Scientist: The target is a response regulator from Verrucomicrobium: MKPVTPKDSLRIFIVEDHEAILKMLSGYLRARGHTVVSACDIGNARQSFPGGQWDLLICDKHLPDGDGWELLLEPTQVPEPPYRVAMSGAATDRDVETALIDGCHHLPKPFGIEQIDAIVKAATHRRAGLACGIPRSENV

The starting minibinder, 65 residues long, is: QSFEEKKKEIEEKYEKYKNDPEMKEFVEILEKLFKKAVKNKDSKELTMILNNFRMYREFIERLKQ

This is the structural model for those sequences.
Amino acid sequence: MKPVTPKDSLRIFIVEDHEAILKMLSGYLRARGHTVVSACDIGNARQSFPGGQWDLLICDKHLPDGDGWELLLEPTQVPEPPYRVAMSGAATDRDVETALIDGCHHLPKPFGIEQIDAIVKAATHRRAGLACGIPRSENV
Amino acid sequence: QSFEEKKKEIEEKYEKYKNDPEMKEFVEILEKLFKKAVKNKDSKELTMILNNFRMYREFIERLKQ
Repeated sequence: MKPVTPKDSLRIFIVEDHEAILKMLSGYLRARGHTVVSACDIGNARQSFPGGQWDLLICDKHLPDGDGWELLLEPTQVPEPPYRVAMSGAATDRDVETALIDGCHHLPKPFGIEQIDAIVKAATHRRAGLACGIPRSENV
Repeated sequence: QSFEEKKKEIEEKYEKYKNDPEMKEFVEILEKLFKKAVKNKDSKELTMILNNFRMYREFIERLKQ
């Protein structure tokens, strides 16, 4: 498999405390040619996330220091907010509905490679739309 | 599937992949998680470990394409 071209390379931020899942996602996405930065809890995410412009944000709900979806659902202060993925192991129907209403893509565990590839494709397409001057505060 | 059945299935996967250089680093991560899950009787973590074996194989196969 070939890495993406430089114009299709995304800047990706992942918040996940499960070491195996983080290793898989980061390894796969980096091998595809994307830039990946990660945090294992909300505190570290809040220190690292504001320092960059991100095309894709993947955040797990249950983190050691709280509900990681709070990072996804906060109003953004940036002109071009990232494509947002609300990842979960167990989520209530209300949690899923809230994420969808706020324009996040819900990714339940366990997931497969096709779901990750579809997310990357959607984030790439959204970034292209923003470059054309179409303002989007949500994933669509 | 019982805790003991999950434990046995994970042990079989370790035997299958212990000498596979593509899997070595990932298996080392999972082995650490497995030992902790067995000590704590954490059946949900055993399920997650089994899912992680499948998911990682899918990712490796995609990268070869």

Where do they meet?

Colleague: The binder's second and third helices cover a mostly helical site. The target offers nonpolar side chains, including Ala20, Ile21, Met24, Tyr28 and Ile113, alongside the polar His18 and charged Glu19, Lys23, Glu114 and Asp117. None of these binders has been made or tested; structures and outcomes alike are computed.

Scientist: What does tryptophan in place of the binder's Gln65 do to predicted binding?

Colleague: Decline. This terminal residue keeps its backbone hydrogen bond to target Met1 and now rests against it, while binder Leu30 reaches target Ala20. These added contacts don't explain the setback.

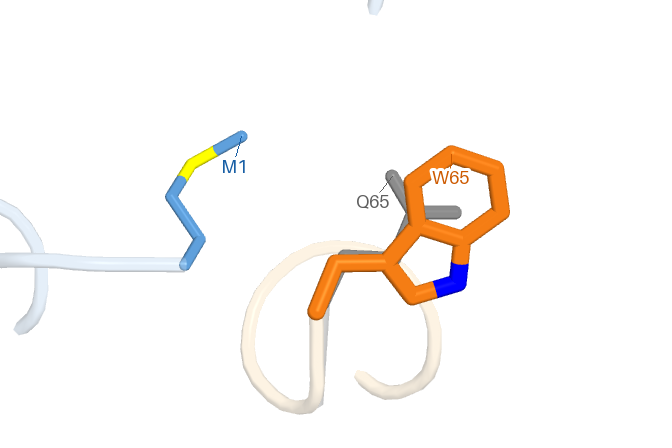
Tryptophan (orange) in place of Gln65 (gray), with target Met1 (blue). The close-ups each come from a single predicted structure, whose polar contacts are dashed; some don't hold up in repeat predictions, and the text doesn't count them.

Scientist: Which binds more strongly, the parent sequence or a mutant with glutamine in place of Glu45 and phenylalanine in place of Tyr56?

Colleague: The parent, by a wide predicted margin. On helix 3, Glu45 hydrogen-bonds to target His18 and Tyr56 lies against target Met24. The swaps remove a charge and a hydroxyl, but the mutant can't be placed reliably, so the cause stays open.

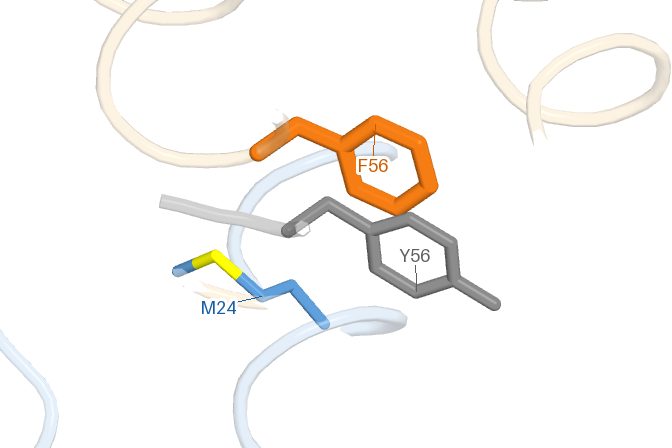
Phenylalanine in place of Tyr56, with target Met24.

Scientist: Verdict on arginine in place of Lys32 with methionine in place of Phe59?

Colleague: Beneficial in the model, so this becomes the parent sequence. Arg32, on helix 2, preserves the salt bridge to target Glu19. Met59, on helix 3, keeps target Met24 and Tyr28 but gives up Leu25, Ile113 and Ile116. A flexible chain may fit more comfortably than a ring, though neither swap can take sole credit.

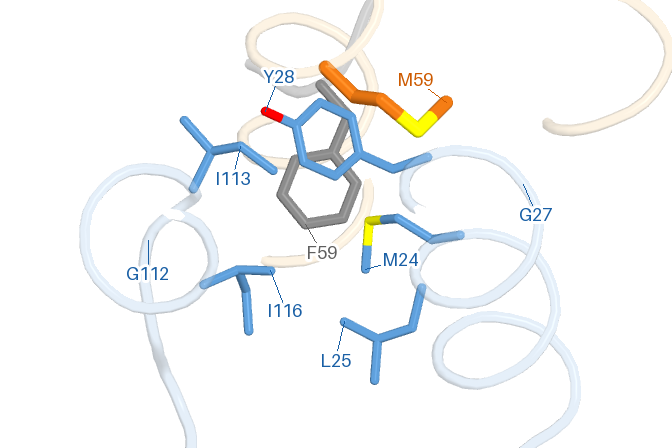
Methionine in place of Phe59, with target Met24, Leu25, Tyr28, Ile113 and Ile116.

Scientist: Briefly, what effect does leucine in place of Ile29 have on binding?

Colleague: None to speak of is predicted, so isoleucine stays. From helix 2, both isomers lean on target Glu19, Ala20 and Lys23.

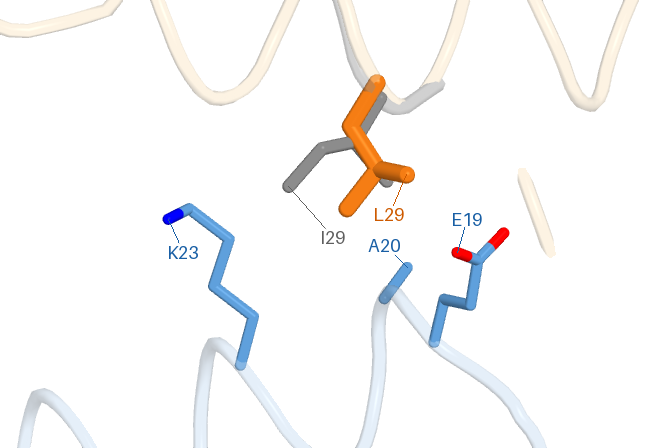
Leucine in place of Ile29, with target Glu19, Ala20 and Lys23.

Scientist: Rank histidine in place of Phe26, plus arginine in place of Tyr56, against the parent sequence.

Colleague: The parent is predicted to bind more strongly. Position 26, on helix 2, keeps target Met24 but loses Ala20, and Arg56 lets go of that methionine. New hydrogen bonds to the target backbone elsewhere apparently don't compensate. Polar replacements probably suit this greasy patch poorly.

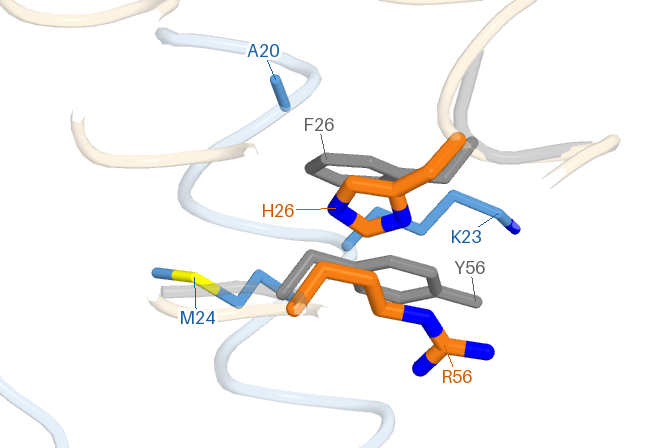
Histidine in place of Phe26 and arginine in place of Tyr56, with target Ala20, Lys23 and Met24.

Scientist: Your verdict on isoleucine in place of Asn52?

Colleague: Predicted to be beneficial, and carried forward. This helix 3 position touches target Ala20 as asparagine and adds Ile21 as isoleucine, plausibly because a hydrocarbon matches those residues better than an amide. Binder Glu58 also no longer sits close to the like-charged target Glu114.

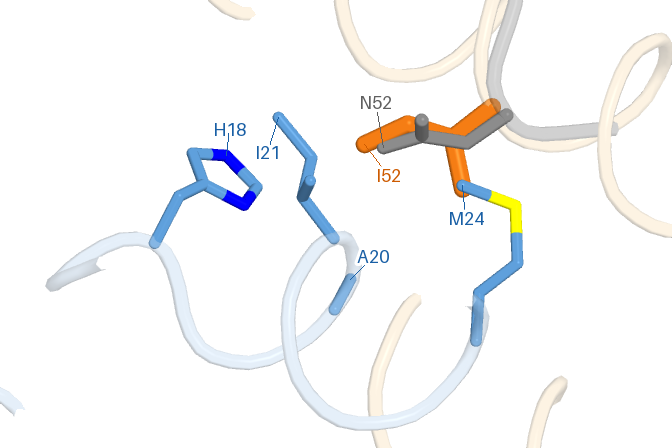
Isoleucine in place of Asn52, with target His18, Ala20, Ile21 and Met24.

Scientist: Sum up glutamine in place of Leu33 together with leucine in place of Glu45.

Colleague: A steep predicted decline. Leu33, on helix 2, only grazes target His18 and Ala20, whereas glutamine settles against the histidine. But Leu45 cannot hydrogen-bond to that ring, and binder Met48 loses target Ile21. The missing bond may matter, though the swaps aren't separated.

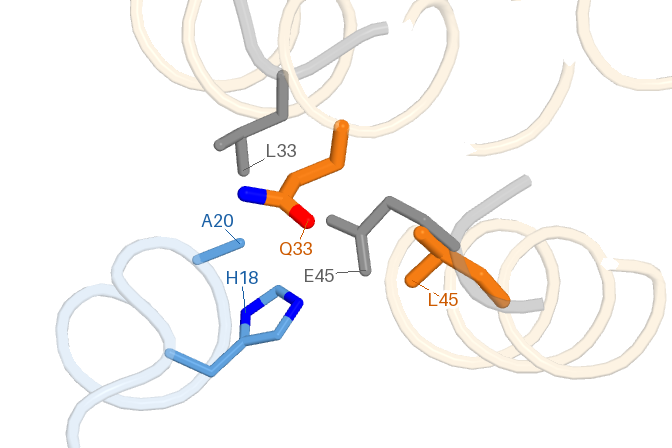
Glutamine in place of Leu33 and leucine in place of Glu45, with target His18 and Ala20.

Scientist: Which is stronger, the parent sequence or leucine in place of Arg62?

Colleague: The parent, by far, in the prediction. Arg62, late in helix 3, lies against target Met1, Tyr28 and Ile113 and forms salt bridges with Glu114 and Asp117. Leucine manages only a backbone hydrogen bond to target Met1. Arginine's reach and charge both seem useful here.

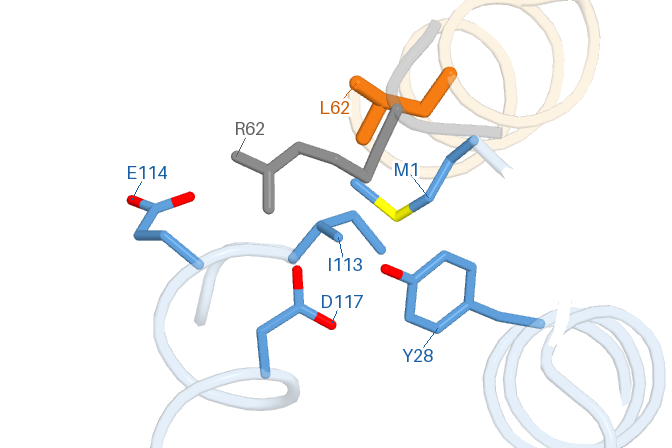
Leucine in place of Arg62, with target Met1, Tyr28, Ile113, Glu114 and Asp117.

Scientist: Verdict on arginine in place of Met59?

Colleague: Detrimental, as modelled. In the current parent, Met59 touches target Met24, Tyr28 and Ile113. Arginine keeps the latter two and adds Gly27, but trades packing against Met24 for a hydrogen bond to its backbone. Putting a charge among nonpolar groups probably costs more than that bond returns.

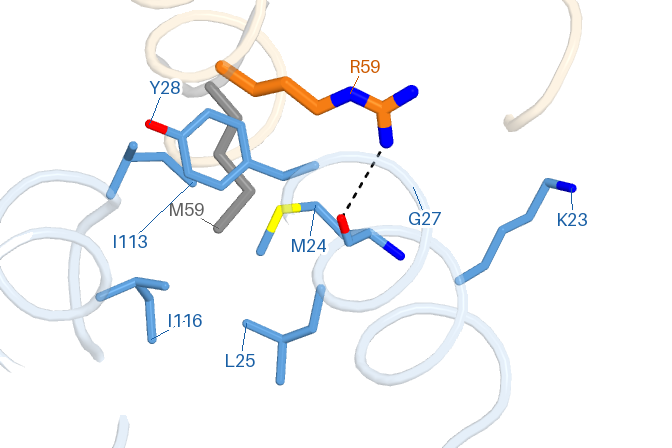
Arginine in place of Met59, with target Met24, Gly27, Tyr28 and Ile113.

Scientist: A verdict on the predicted effect of methionine in place of Phe26 plus leucine in place of Ile29?

Colleague: Improvement. Both enter the parent sequence. Position 26 shifts from target Ala20 and Met24 to Lys23 and Met24, while position 29 keeps its partners. Since leucine alone looks neutral in an earlier parent, methionine is the likelier contributor, although the two may cooperate.

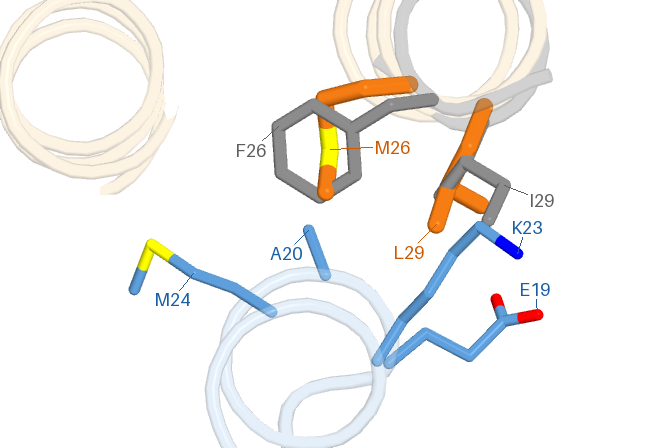
Methionine in place of Phe26 and leucine in place of Ile29, with target Glu19, Ala20, Lys23 and Met24.

Scientist: How does valine in place of Met26, with alanine in place of Lys64, rank against that parent?

Colleague: Far below it in predicted binding. Valine has no stable hold on target Lys23 or Met24, probably because it is too short. Position 64, at the end of helix 3, only brushes target Met1 either way, so suspicion falls on valine.

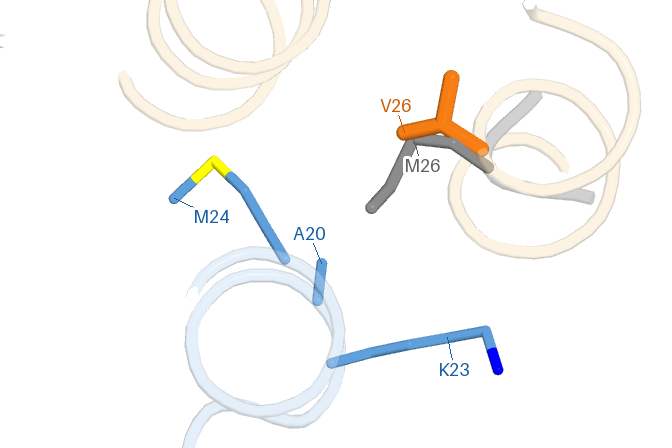
Valine in place of Met26, with target Ala20, Lys23 and Met24.

Scientist: And the verdict on glutamine in place of Met26?

Colleague: Strongly detrimental in the model. Glutamine also loses target Lys23 and Met24 despite being about as long as methionine, suggesting that nonpolar character matters as well as reach.

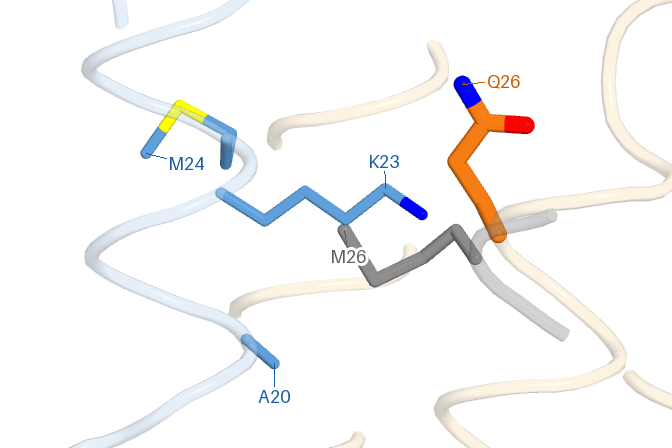
Glutamine in place of Met26, with target Ala20, Lys23 and Met24.

Scientist: In short, what follows from glutamate in place of Ile52 and lysine in place of Leu63?

Colleague: A large predicted decline. Ile52 covers target Ala20 and Ile21, while Leu63, on helix 3, nestles against target Tyr28, Ala31 and Arg32. Charges may disrupt both patches, but no dependable arrangement of the mutant complex emerges to show it.

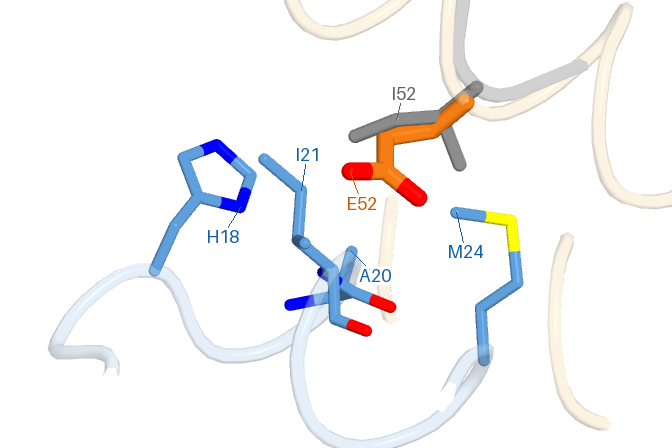
Glutamate in place of Ile52, overlaid on the parent's pose, with target His18, Ala20, Ile21 and Met24.

Scientist: Rank isoleucine in place of Met26, plus tryptophan in place of Leu29, against the parent sequence.

Colleague: The parent is expected to bind much more strongly. Ile26 loses target Lys23 and Met24 and merely skims Ala20. Trp29 keeps target Glu19 and Lys23 but loses Ala20. Branching near the backbone at 26, bulk at 29, or both could be responsible.

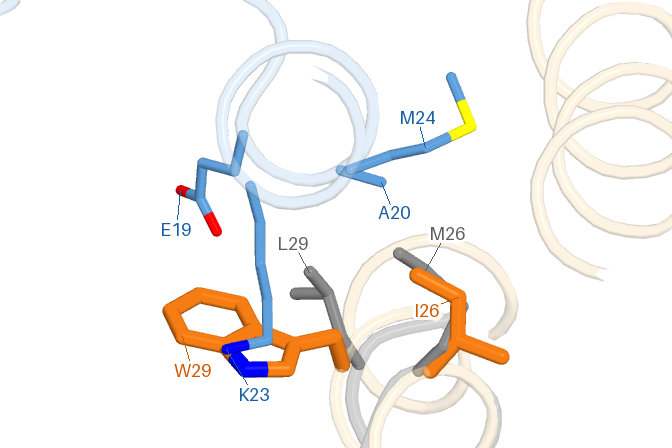
Isoleucine in place of Met26 and tryptophan in place of Leu29, with target Glu19, Ala20, Lys23 and Met24.

Scientist: Verdict on phenylalanine in place of Ile52 with isoleucine in place of Leu63?

Colleague: Predicted to be highly detrimental. Phe52 adds target His18 and Met24 to Ala20 and Ile21. Ile63 keeps target Ala31 and a backbone bond to Met1, but loses Tyr28 and Arg32. The ring may crowd its site, or the loss at 63 may dominate.

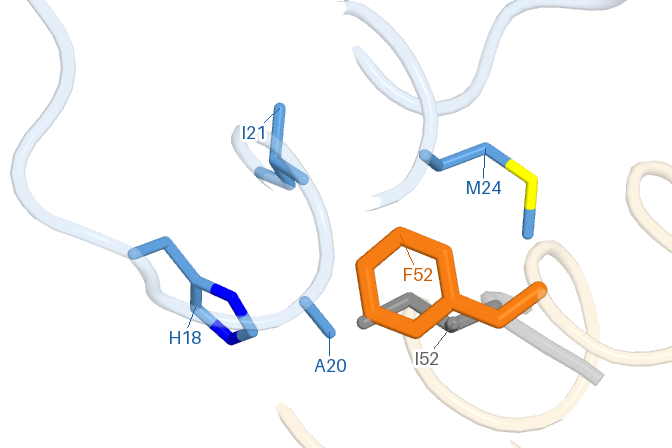
Phenylalanine in place of Ile52, with target His18, Ala20, Ile21 and Met24.

Scientist: Describe briefly the effect of lysine in place of Glu25 and leucine in place of Glu45.

Colleague: A sharp decline in computed binding. On helix 2, Glu25's salt bridge to target Lys23 gives way to contact between two positively charged lysines, and Leu45 loses target His18. Either lost polar interaction could account for it.

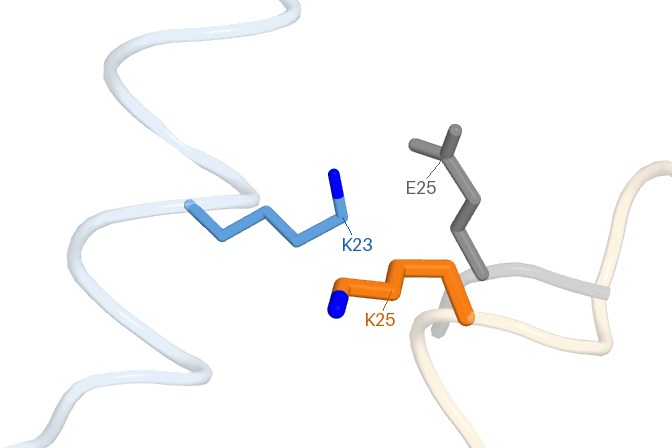
Lysine in place of Glu25, with target Lys23.

Scientist: Which design comes out best overall?

Colleague: The one with Met26, Leu29, Arg32, Ile52 and Met59, predicted to bind far better than the start, with a confidently modelled interface: QSFEEKKKEIEEKYEKYKNDPEMKEMVELLERLFKKAVKNKDSKELTMILNIFRMYREMIERLKQ

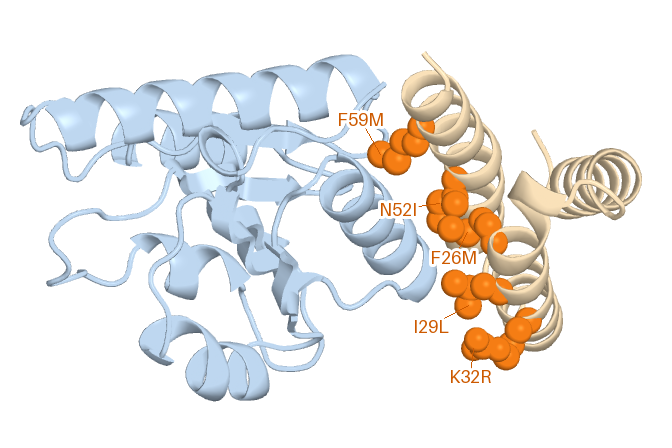
The final complex, with the target pale blue, the binder pale orange and side chains that differ from the start as orange spheres.

Scientist: So what does this target want from a binder?

Colleague: The predictions favor well-fitted nonpolar side chains over target Ala20, Ile21, Met24, Tyr28 and Ile113. On the binder, that means flexible methionine at 26, isoleucine at 52, and either leucine or isoleucine at 29. Met59, Tyr56 and Leu63 look worth keeping, though most evidence there comes from paired swaps. Binder Met48, Asn51 and Met55 extend the interface onto the target's loop from Lys109 to Phe111, with alternatives unexplored.

Around that core, they favor complementary polar partners: most clearly binder Arg62 for target Asp117, and more tentatively binder Glu25 for target Lys23, Glu45 for target His18, and a positive charge at 32 for target Glu19. They argue against polar or beta-branched residues at 26, new charges in the nonpolar core, and removing those polar partners. Large rings at 29 and 52 are suspect too, and extra contact alone is no promise of better predicted binding.